# A nanobody against a plasmid stabilization protein from Sphingobacteriaceae

The target, a plasmid stabilization protein or possibly one domain of it, had the sequence MDYGLYFLDEVKSDIREAKDLYKTQKPGLEKRFAQEIKKSILKLQNHPKSYEIRYKNIRSVFTEVFPYAIHFFIDDKLKQVVIIAILHQSRNQNINQDR

The starting nanobody had the sequence EVQLVESGGGLVQPGGSLRLSCAASGFTDDRGVMAWFRQAPGKEREGVSGIDTDIDLTYYADSVKGRFTISSDNAKNTVYLQMNSLRPEDTAVYYCARAKRGYDFNPFTDDFAYWGKGTLVTVSS

Folding the sequences together gives this model.
């Protein structure tokens, strides 16, 4: 069964900051970033429990082309994947503690 | 001030098609999640479809999956709902909505802060 999705507010800022960064580097790169994030979210939505817990109840999916990770937890009562952060890999530890 | 204006509603026979449009205007930070809701007479409002316009991630209620398609044109700040194979039970006022912050793609959960006036869709033979 597919899980529902919920995005915390900070995630929208995470996506927009990354897209702005990549658009500044090269116009069009932000669209490729967005496509990879979408693909990763769809994969984790199908089998969210197949991803290992990295910290407390937080799991992570690493994107292959871009150096980003999607951090989430599963709310089993609501049967939802709660996306809490999408961050450059160098920042992963700090955000997991702050969110 | 953000405004959401729906259009494209009307009377259509069962099996027919309509395309609804939702034009957003007056926005200063309007990237995010847009959704369509509907409310039939005497019923509670229900979610129909949603889209995250930043990554084109889409959601559909089970009752419309395979028949309805949500899409966006970010250059025009417009979201569309293509409704095919319409049925009498699709008769409702359709509302466009925009999330303020975090959102849930489950049609029974509502995080939306901005709403249009609605457009009436009547499916009747």
């Amino acid at each position: 069964m597919d899980y529902g999705l919920y995005f915390l507010d900070e995630v929208k800022s995470d996506i927009r900051e990354a897209k702005d960064l990549y658009k500044t580097q090269k116009p069009g790169l932000e669209k490729r970033f967005a496509q990879e994030i979408k693909k990763s979210i769809l994969k984790l939505q199908n089998h969210p429990k197949s991803y290992e817990i990295r910290y407390k109840n937080i799991r992570s999916v690493f994107t292959e082309v871009f150096p980003y990770a999607i951090h989430f937890f599963i709310d089993d009562k609501l049967k939802q994947v709660v996306i809490i952060a999408i961050l450059h890999q160098s920042r992963n530890q700090n955000i997991n503690q702050d969110r | 001030e953000v405004q959401l204006v729906e259009s494209g509603g009307g009377l259509v026979q069962p099996g027919g098609s309509l395309r609804l449009s939702c034009a957003a205007s007056g926005f200063t930070d309007d990237r995010g999640v847009m959704a369509w809701f509907r409310q039939a007479p005497g019923k509670e409002r229900e979610g129909v479809s949603g889209i995250d316009t930043d990554i084109d991630l889409t959601y559909y209620a089970d009752s419309v999956k395979g028949r309805f398609t949500i899409s966006s044109d970010n250059a025009k700040n417009t979201v569309y709902l293509q409704m095919n194979s319409l049925r009498p039970e699709d008769t409702a006022v359709y509302y466009c909505a925009r999330a303020k912050r975090g959102y849930d793609f489950n049609p029974f959960t509502d995080d939306f802060a901005y709403w249009g006036k609605g457009t009436l869709v009547t499916v009747s033979s």

The site combined a strand and a helical face. Binder CDR3 ran along the strand, pairing backbone to backbone with target L5 and F7. CDR2 set aspartates against target K12, R16 and K19, and aliphatic side chains against F7, I15, A34, I37 and L42, while CDR1 reached target R16. Numbering is sequential along each chain, not by an antibody scheme.

All structures, and all verdicts on whether binding rose, fell or held, came from computation rather than measurement. Each mutant was built on and compared with the best design so far, called the current lead.

## The basic patch and the hydrophobic face

The first mutant was G32->D/F108->L. Binder G32 in CDR1 grazed target K12 and R16, and F108 in CDR3 had no steady contact. With these changes, affinity was predicted to rise, and the mutant became the current lead. D32 still only grazed the same residues, and L108 stayed clear. Binder N106 gained a backbone hydrogen bond with target L5, while D29 and R31 lost their polar bonds to target R16. An acid may suit this basic neighbourhood, but neither change was tested alone.

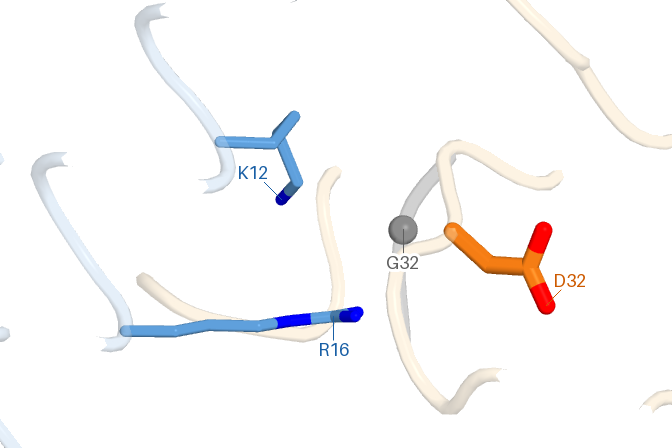
G32->D beside target K12 and R16, with the old side chain in gray, the new in orange and target residues in blue. In every panel, a dashed line is a polar contact in that particular model; the text counts only contacts that most of the models share.

L57->D/D104->K altered a CDR2 leucine that packed on target F7 and L42, and a CDR3 aspartate that lay against target Y6 and hydrogen-bonded to Q80. Given this pair, the binder was expected to bind far worse, and it could not be placed reliably on the target. Burying a carboxylate among hydrophobic groups is costly, although the charge reversal at 104 may also have contributed.

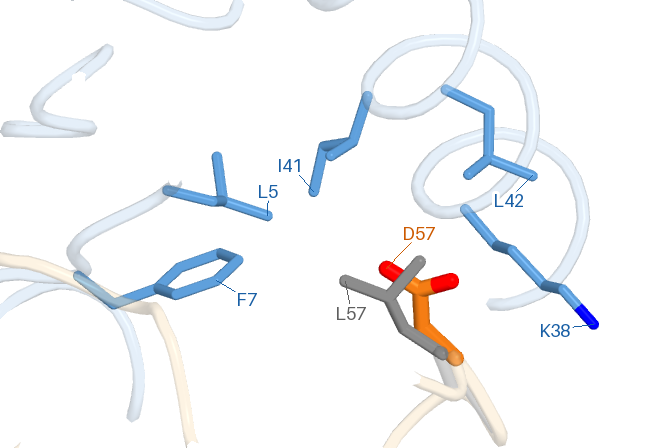
L57->D laid onto the lead's pose, with target L5, F7, K38, I41 and L42.

R31->K/R101->N replaced two arginines. Binder R31 formed a salt bridge with target D9 and rested against the like-charged R16, whereas R101 now only brushed D9. In silico, affinity dropped sharply, and no dependable complex emerged. Lysine keeps the charge but lacks arginine's flat, hydrogen-bonding head, which may have mattered at 31; the contacts offered no firmer explanation.

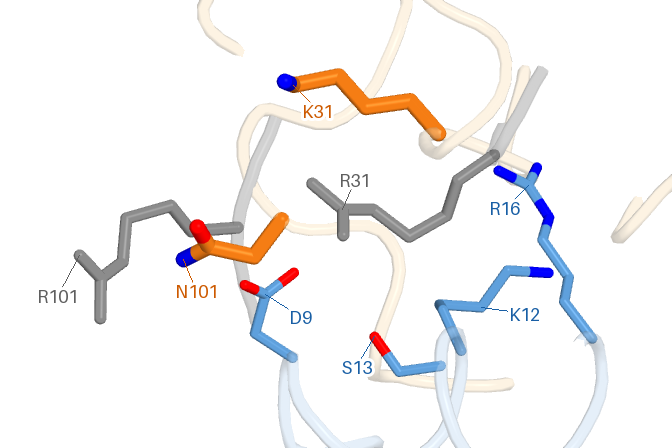
R31->K/R101->N laid onto the lead's pose, with target D9, K12, S13 and R16.

L57->D/P107->N again replaced the leucine on target F7 and L42, this time with a change to a CDR3 proline that skimmed target G4. The variant performed far below the current lead in the prediction, and its placement was uncertain. Since aspartate at 57 had now accompanied steep losses with different partners, a charge on this hydrophobic surface was the likeliest cause.

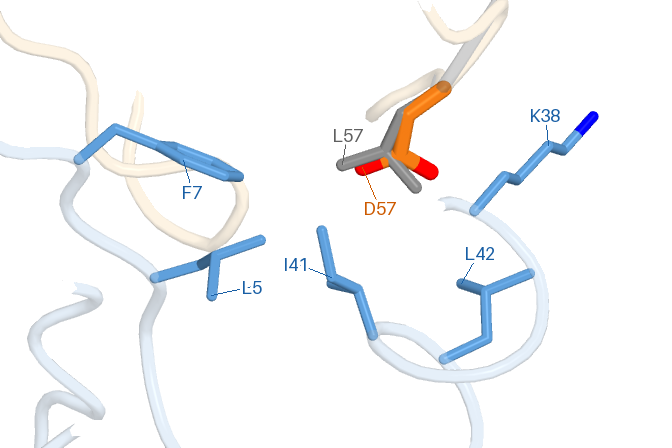
L57->D superposed on the lead's pose, among target L5, F7, K38, I41 and L42.

## The strand pairing and the neighbouring helices

In D56->E/G102->R, the original D56 made a backbone hydrogen bond to target K38, and G102 lay lightly along target residues 6 to 9. Predicted affinity fell. E56 kept the bond and R102 packed on target K12, but binder Y103 and F105 lost their backbone pairing with the strand, and D104 left target Y6. A bulky residue in place of glycine probably pushed CDR3 out of position.

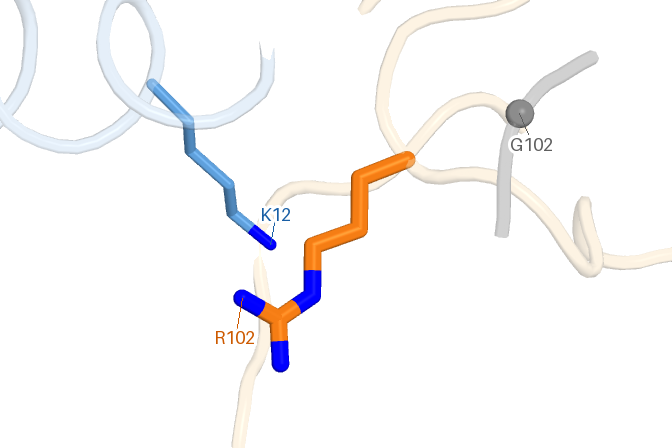
G102->R near target K12, with the previous binder laid onto the new pose.

D54->K/F105->L involved both parts of the site. Binder D54 formed salt bridges with target K12, R16 and K19, and a backbone hydrogen bond to K19; F105 paired with target L5 and packed on L5 and F7. The mutant was expected to bind much more weakly and had no trustworthy pose. A lysine facing this basic cluster would presumably be repelled, and loss of the aromatic ring may have added to the cost.

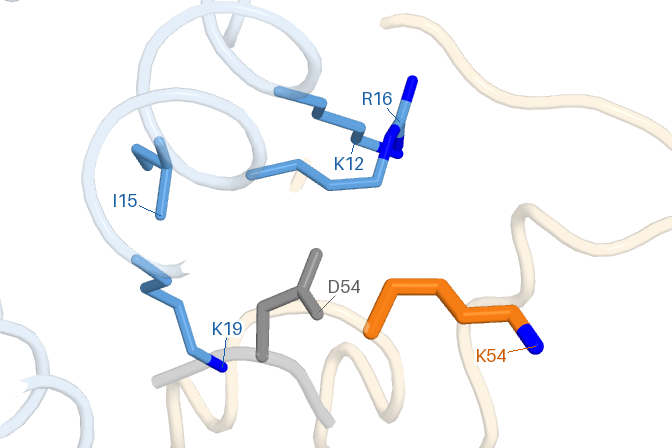
D54->K with target K12, I15, R16 and K19.

I55->F/R101->L changed the isoleucine nestled against target I15, A34 and I37, along with the arginine at the fringe of target D9. Computed affinity declined steeply, and the binding mode was unresolved. A phenyl ring may have been too large for the space between the helices, though L101 could not be excluded as a cause.

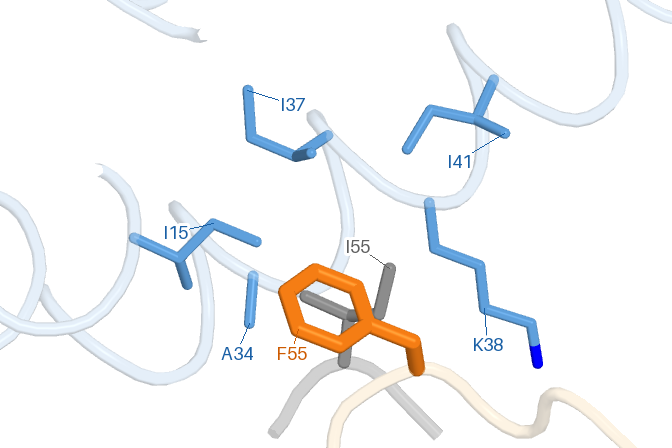
I55->F with target I15, A34, I37, K38 and I41.

D104->Y/N106->T replaced the aspartate touching target Y6 and Q80, and the asparagine whose backbone paired with target L5. In the model it performed on par with the current lead, which was retained. Y104 packed on both Y6 and Q80, but T106 had no lasting contact and binder F105 came off target F7. The gains and losses may have cancelled.

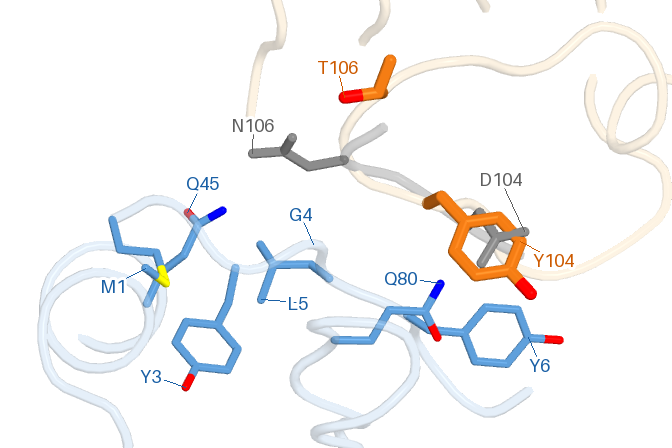
D104->Y/N106->T with target M1, Y3, G4, L5, Y6, Q45 and Q80.

## Around target F7, K12 and K38

D52->L/T58->P fell within CDR2, where D52 formed a salt bridge with target K12 and T58 had no regular partner. Affinity was predicted to increase, and this became the current lead. The pose shifted: L52 packed on target F7, P58 grazed K38, and L57 reached I41. Binder D30 gained a salt bridge with target R16, and Y103 traded its contacts with F7 for a backbone hydrogen bond to D9, while D104 lost its bond to Q80. Hydrophobic cover for F7 may have been worth more than the salt bridge, although proline could also have stiffened the loop favorably.

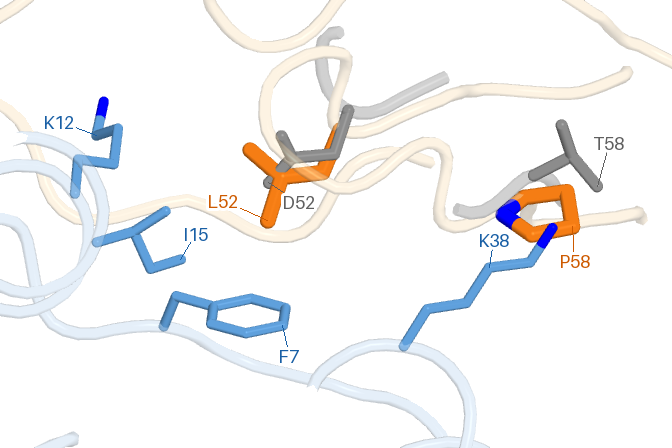
D52->L/T58->P with target F7, K12, I15 and K38.

A99->I/R101->P altered CDR3, where A99 had no steady contact and R101 only brushed target D9. The binder was expected to bind better, and both changes were carried forward. I99 just reached target K12 and P101 made no stable contact. Binder L57 left target F7, and hydrogen bonds from Y103 to target K12 and from D104 to Y6 disappeared. The contacts did not explain the gain, which may have reflected a better preorganized loop. Arginine at 101 was evidently dispensable here.

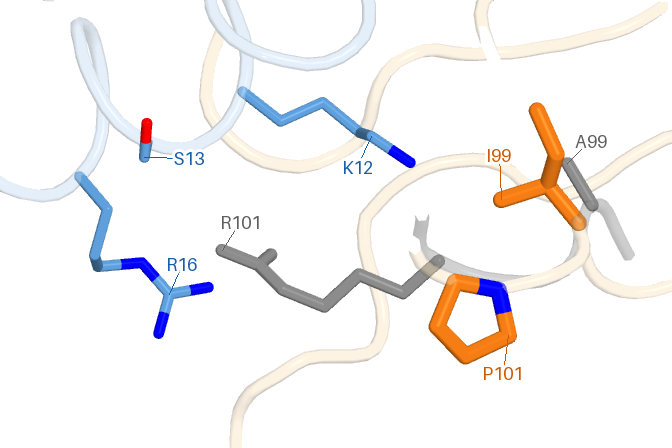
A99->I/R101->P with target K12, S13 and R16.

In D29->E/D56->L, binder D29 was by now free of the target, whereas D56 held target K38 by both a backbone hydrogen bond and a salt bridge. In silico, the pair greatly lowered affinity and left the pose in doubt. Leucine cannot complement the lysine's charge, making position 56 the more plausible source.

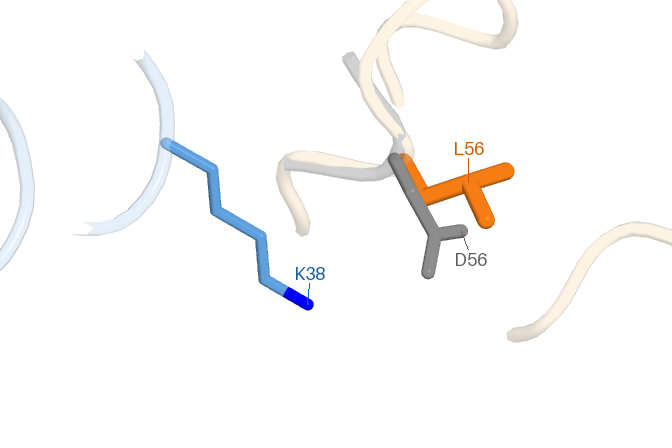
D56->L laid onto the lead's pose, beside target K38.

D56->T/F105->D changed the same partner of K38 together with F105, which now paired with the backbone of target F7 and packed on F7 and K12. Its predicted performance was far below that of the current lead, with no reliable placement. Removing the acid from K38 or putting a carboxylate against the F7 ring could each account for this.

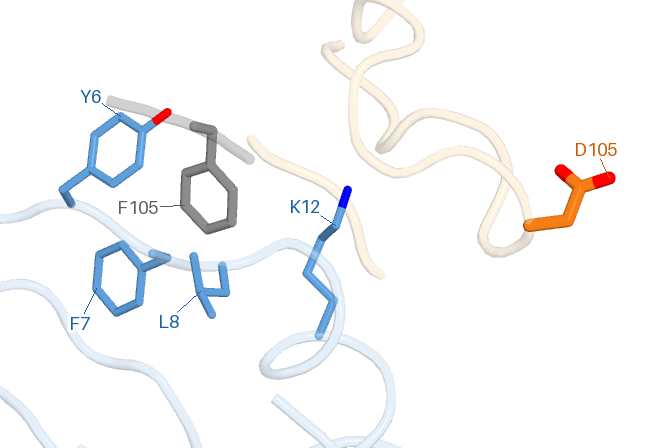
F105->D laid onto the lead's pose, with target Y6, F7, L8 and K12.

## CDR3 along the strand and CDR2 at the helices

P107->M/T109->G replaced a proline that lightly touched target L5 and a threonine with no persistent contact. Predicted affinity rose, and the mutant became the current lead. M107 packed on target F7, G109 stayed clear, and framework K65 gained a salt bridge with target D2. Binder D54 lost its salt bridges with target R16 and K19, and G102 its backbone hydrogen bond to D9. Further nonpolar packing on F7 plausibly outweighed these losses, though G109 may have helped by loosening the loop.

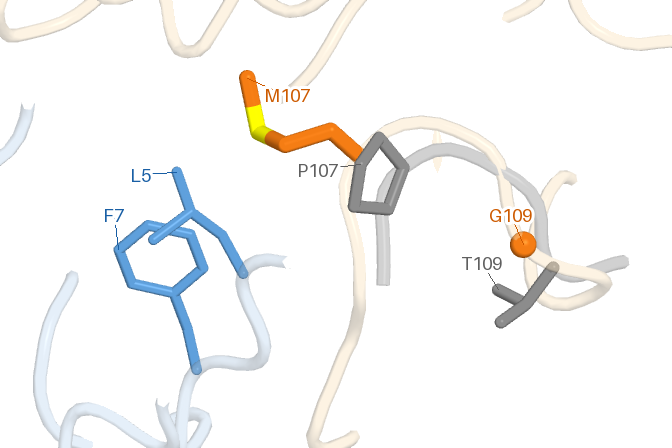
P107->M/T109->G with target L5 and F7.

D104->K/M107->E altered that methionine on F7, and an aspartate that packed on target Y6 and L8 and hydrogen-bonded to the D9 backbone, close to the like-charged E10. The mutant was expected to bind far worse. K104 kept only Y6, E107 made no steady contact, and binder F105 gained target L5 but lost K12. Any relief of repulsion from E10 was apparently outweighed by the lost hydrogen bond and packing.

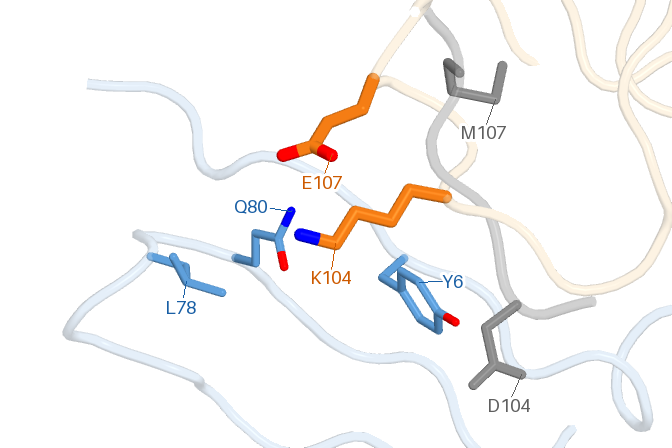
D104->K/M107->E with target Y6, L78 and Q80, the previous binder laid onto the new pose.

I55->W/I99->Y enlarged two isoleucines, the first seated on target I15, A34 and I37 and the second just touching K12. Computed affinity fell heavily, and no convincing complex formed. As with phenylalanine, an aromatic residue at 55 probably crowded the helices, although Y99 remained a possible contributor.

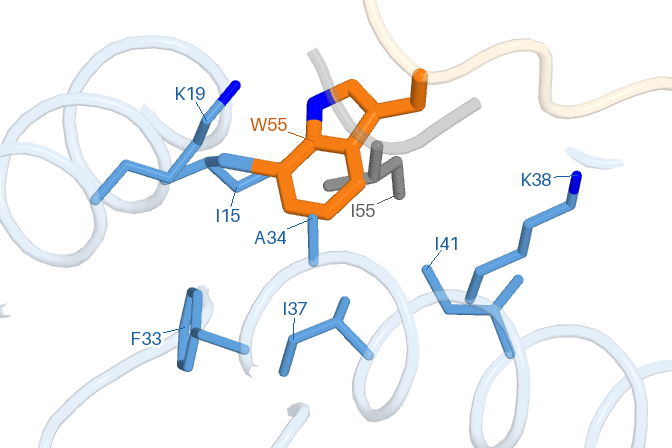
I55->W with target I15, K19, F33, A34, I37, K38 and I41.

L57->E/D104->M replaced the leucine now on target I41 and L42, and the aspartate against target Y6, L8 and D9. In the prediction it fell far short of the current lead and could not be positioned with confidence. An acid at 57 was again the likely liability, and methionine could not reproduce the aspartate's hydrogen bond.

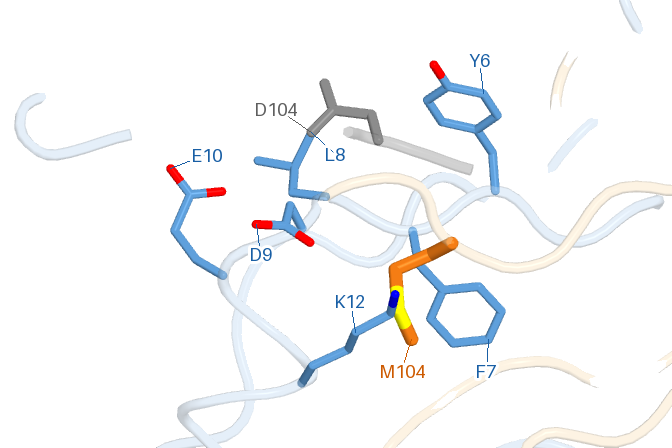
D104->M laid onto the lead's pose, with target Y6, F7, L8, D9, E10 and K12.

G102->S/F105->Y made small additions to the glycine skirting target D9 and to the phenylalanine that paired with target F7 and packed on F7 and K12. Affinity was predicted to drop substantially. S102 packed on D9, but Y105 kept only its packing on F7, and D104 lost target L8 and D9. Binder P101 gained a backbone hydrogen bond to target K12, while R31 approached the like-charged K19. Either addition may have disturbed the close fit of CDR3 to the strand.

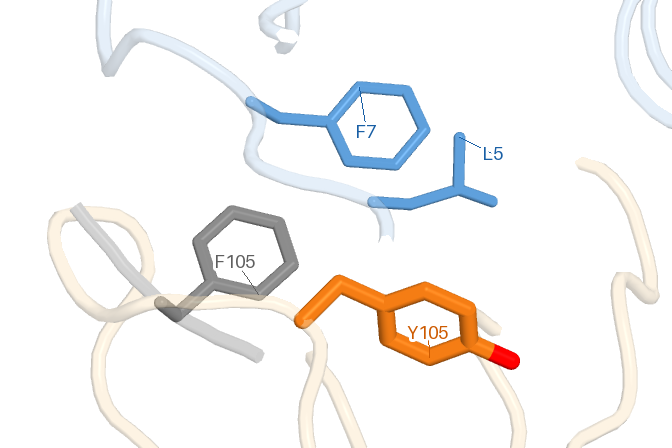
G102->S/F105->Y shown at position 105, with target L5 and F7 and the previous binder laid onto the new pose.

## What the target wants from a binder

The best design overall was the P107->M/T109->G mutant, which also carried G32->D/D52->L/T58->P/A99->I/R101->P/F108->L. It was predicted to bind far better than the starting nanobody, with a confidently modelled interface.

Its sequence was EVQLVESGGGLVQPGGSLRLSCAASGFTDDRDVMAWFRQAPGKEREGVSGILTDIDLPYYADSVKGRFTISSDNAKNTVYLQMNSLRPEDTAVYYCARIKPGYDFNMLGDDFAYWGKGTLVTVSS

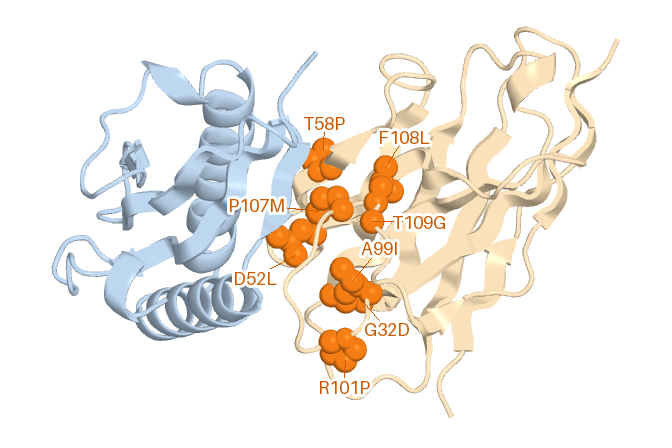
The final complex, with the target in pale blue, the binder in pale orange and side chains that differ from the start as orange spheres.

Because changes came in pairs, the preferences at single positions remain inferences. The predictions favored nonpolar side chains around target F7, supplied by binder L52, F105 and M107. They also favored aliphatic residues on the helices, with I55 on target I15, A34 and I37, and L57 on I41 and L42. Binder D54 and D56 made backbone hydrogen bonds to target K19 and K38, and acids appeared to suit these basic surroundings even without persistent salt bridges.

Along the strand, the predictions favored glycine at 102, backbone pairing between F105 and target F7, and a residue at 104 that packs on target Y6. Aspartate served there, and tyrosine was tolerated in an earlier pose. Binder N106 on target Y6, Y59 on G4 and K65 opposite D2 completed the interface.

The changes to avoid, as far as the predictions showed, were acids at 57, 105 or 107, aromatic bulk at 55, lysine at 54 or 104, loss of the acid at 56, and substitutions at 102 or 105 that loosen the backbone pairing with the strand.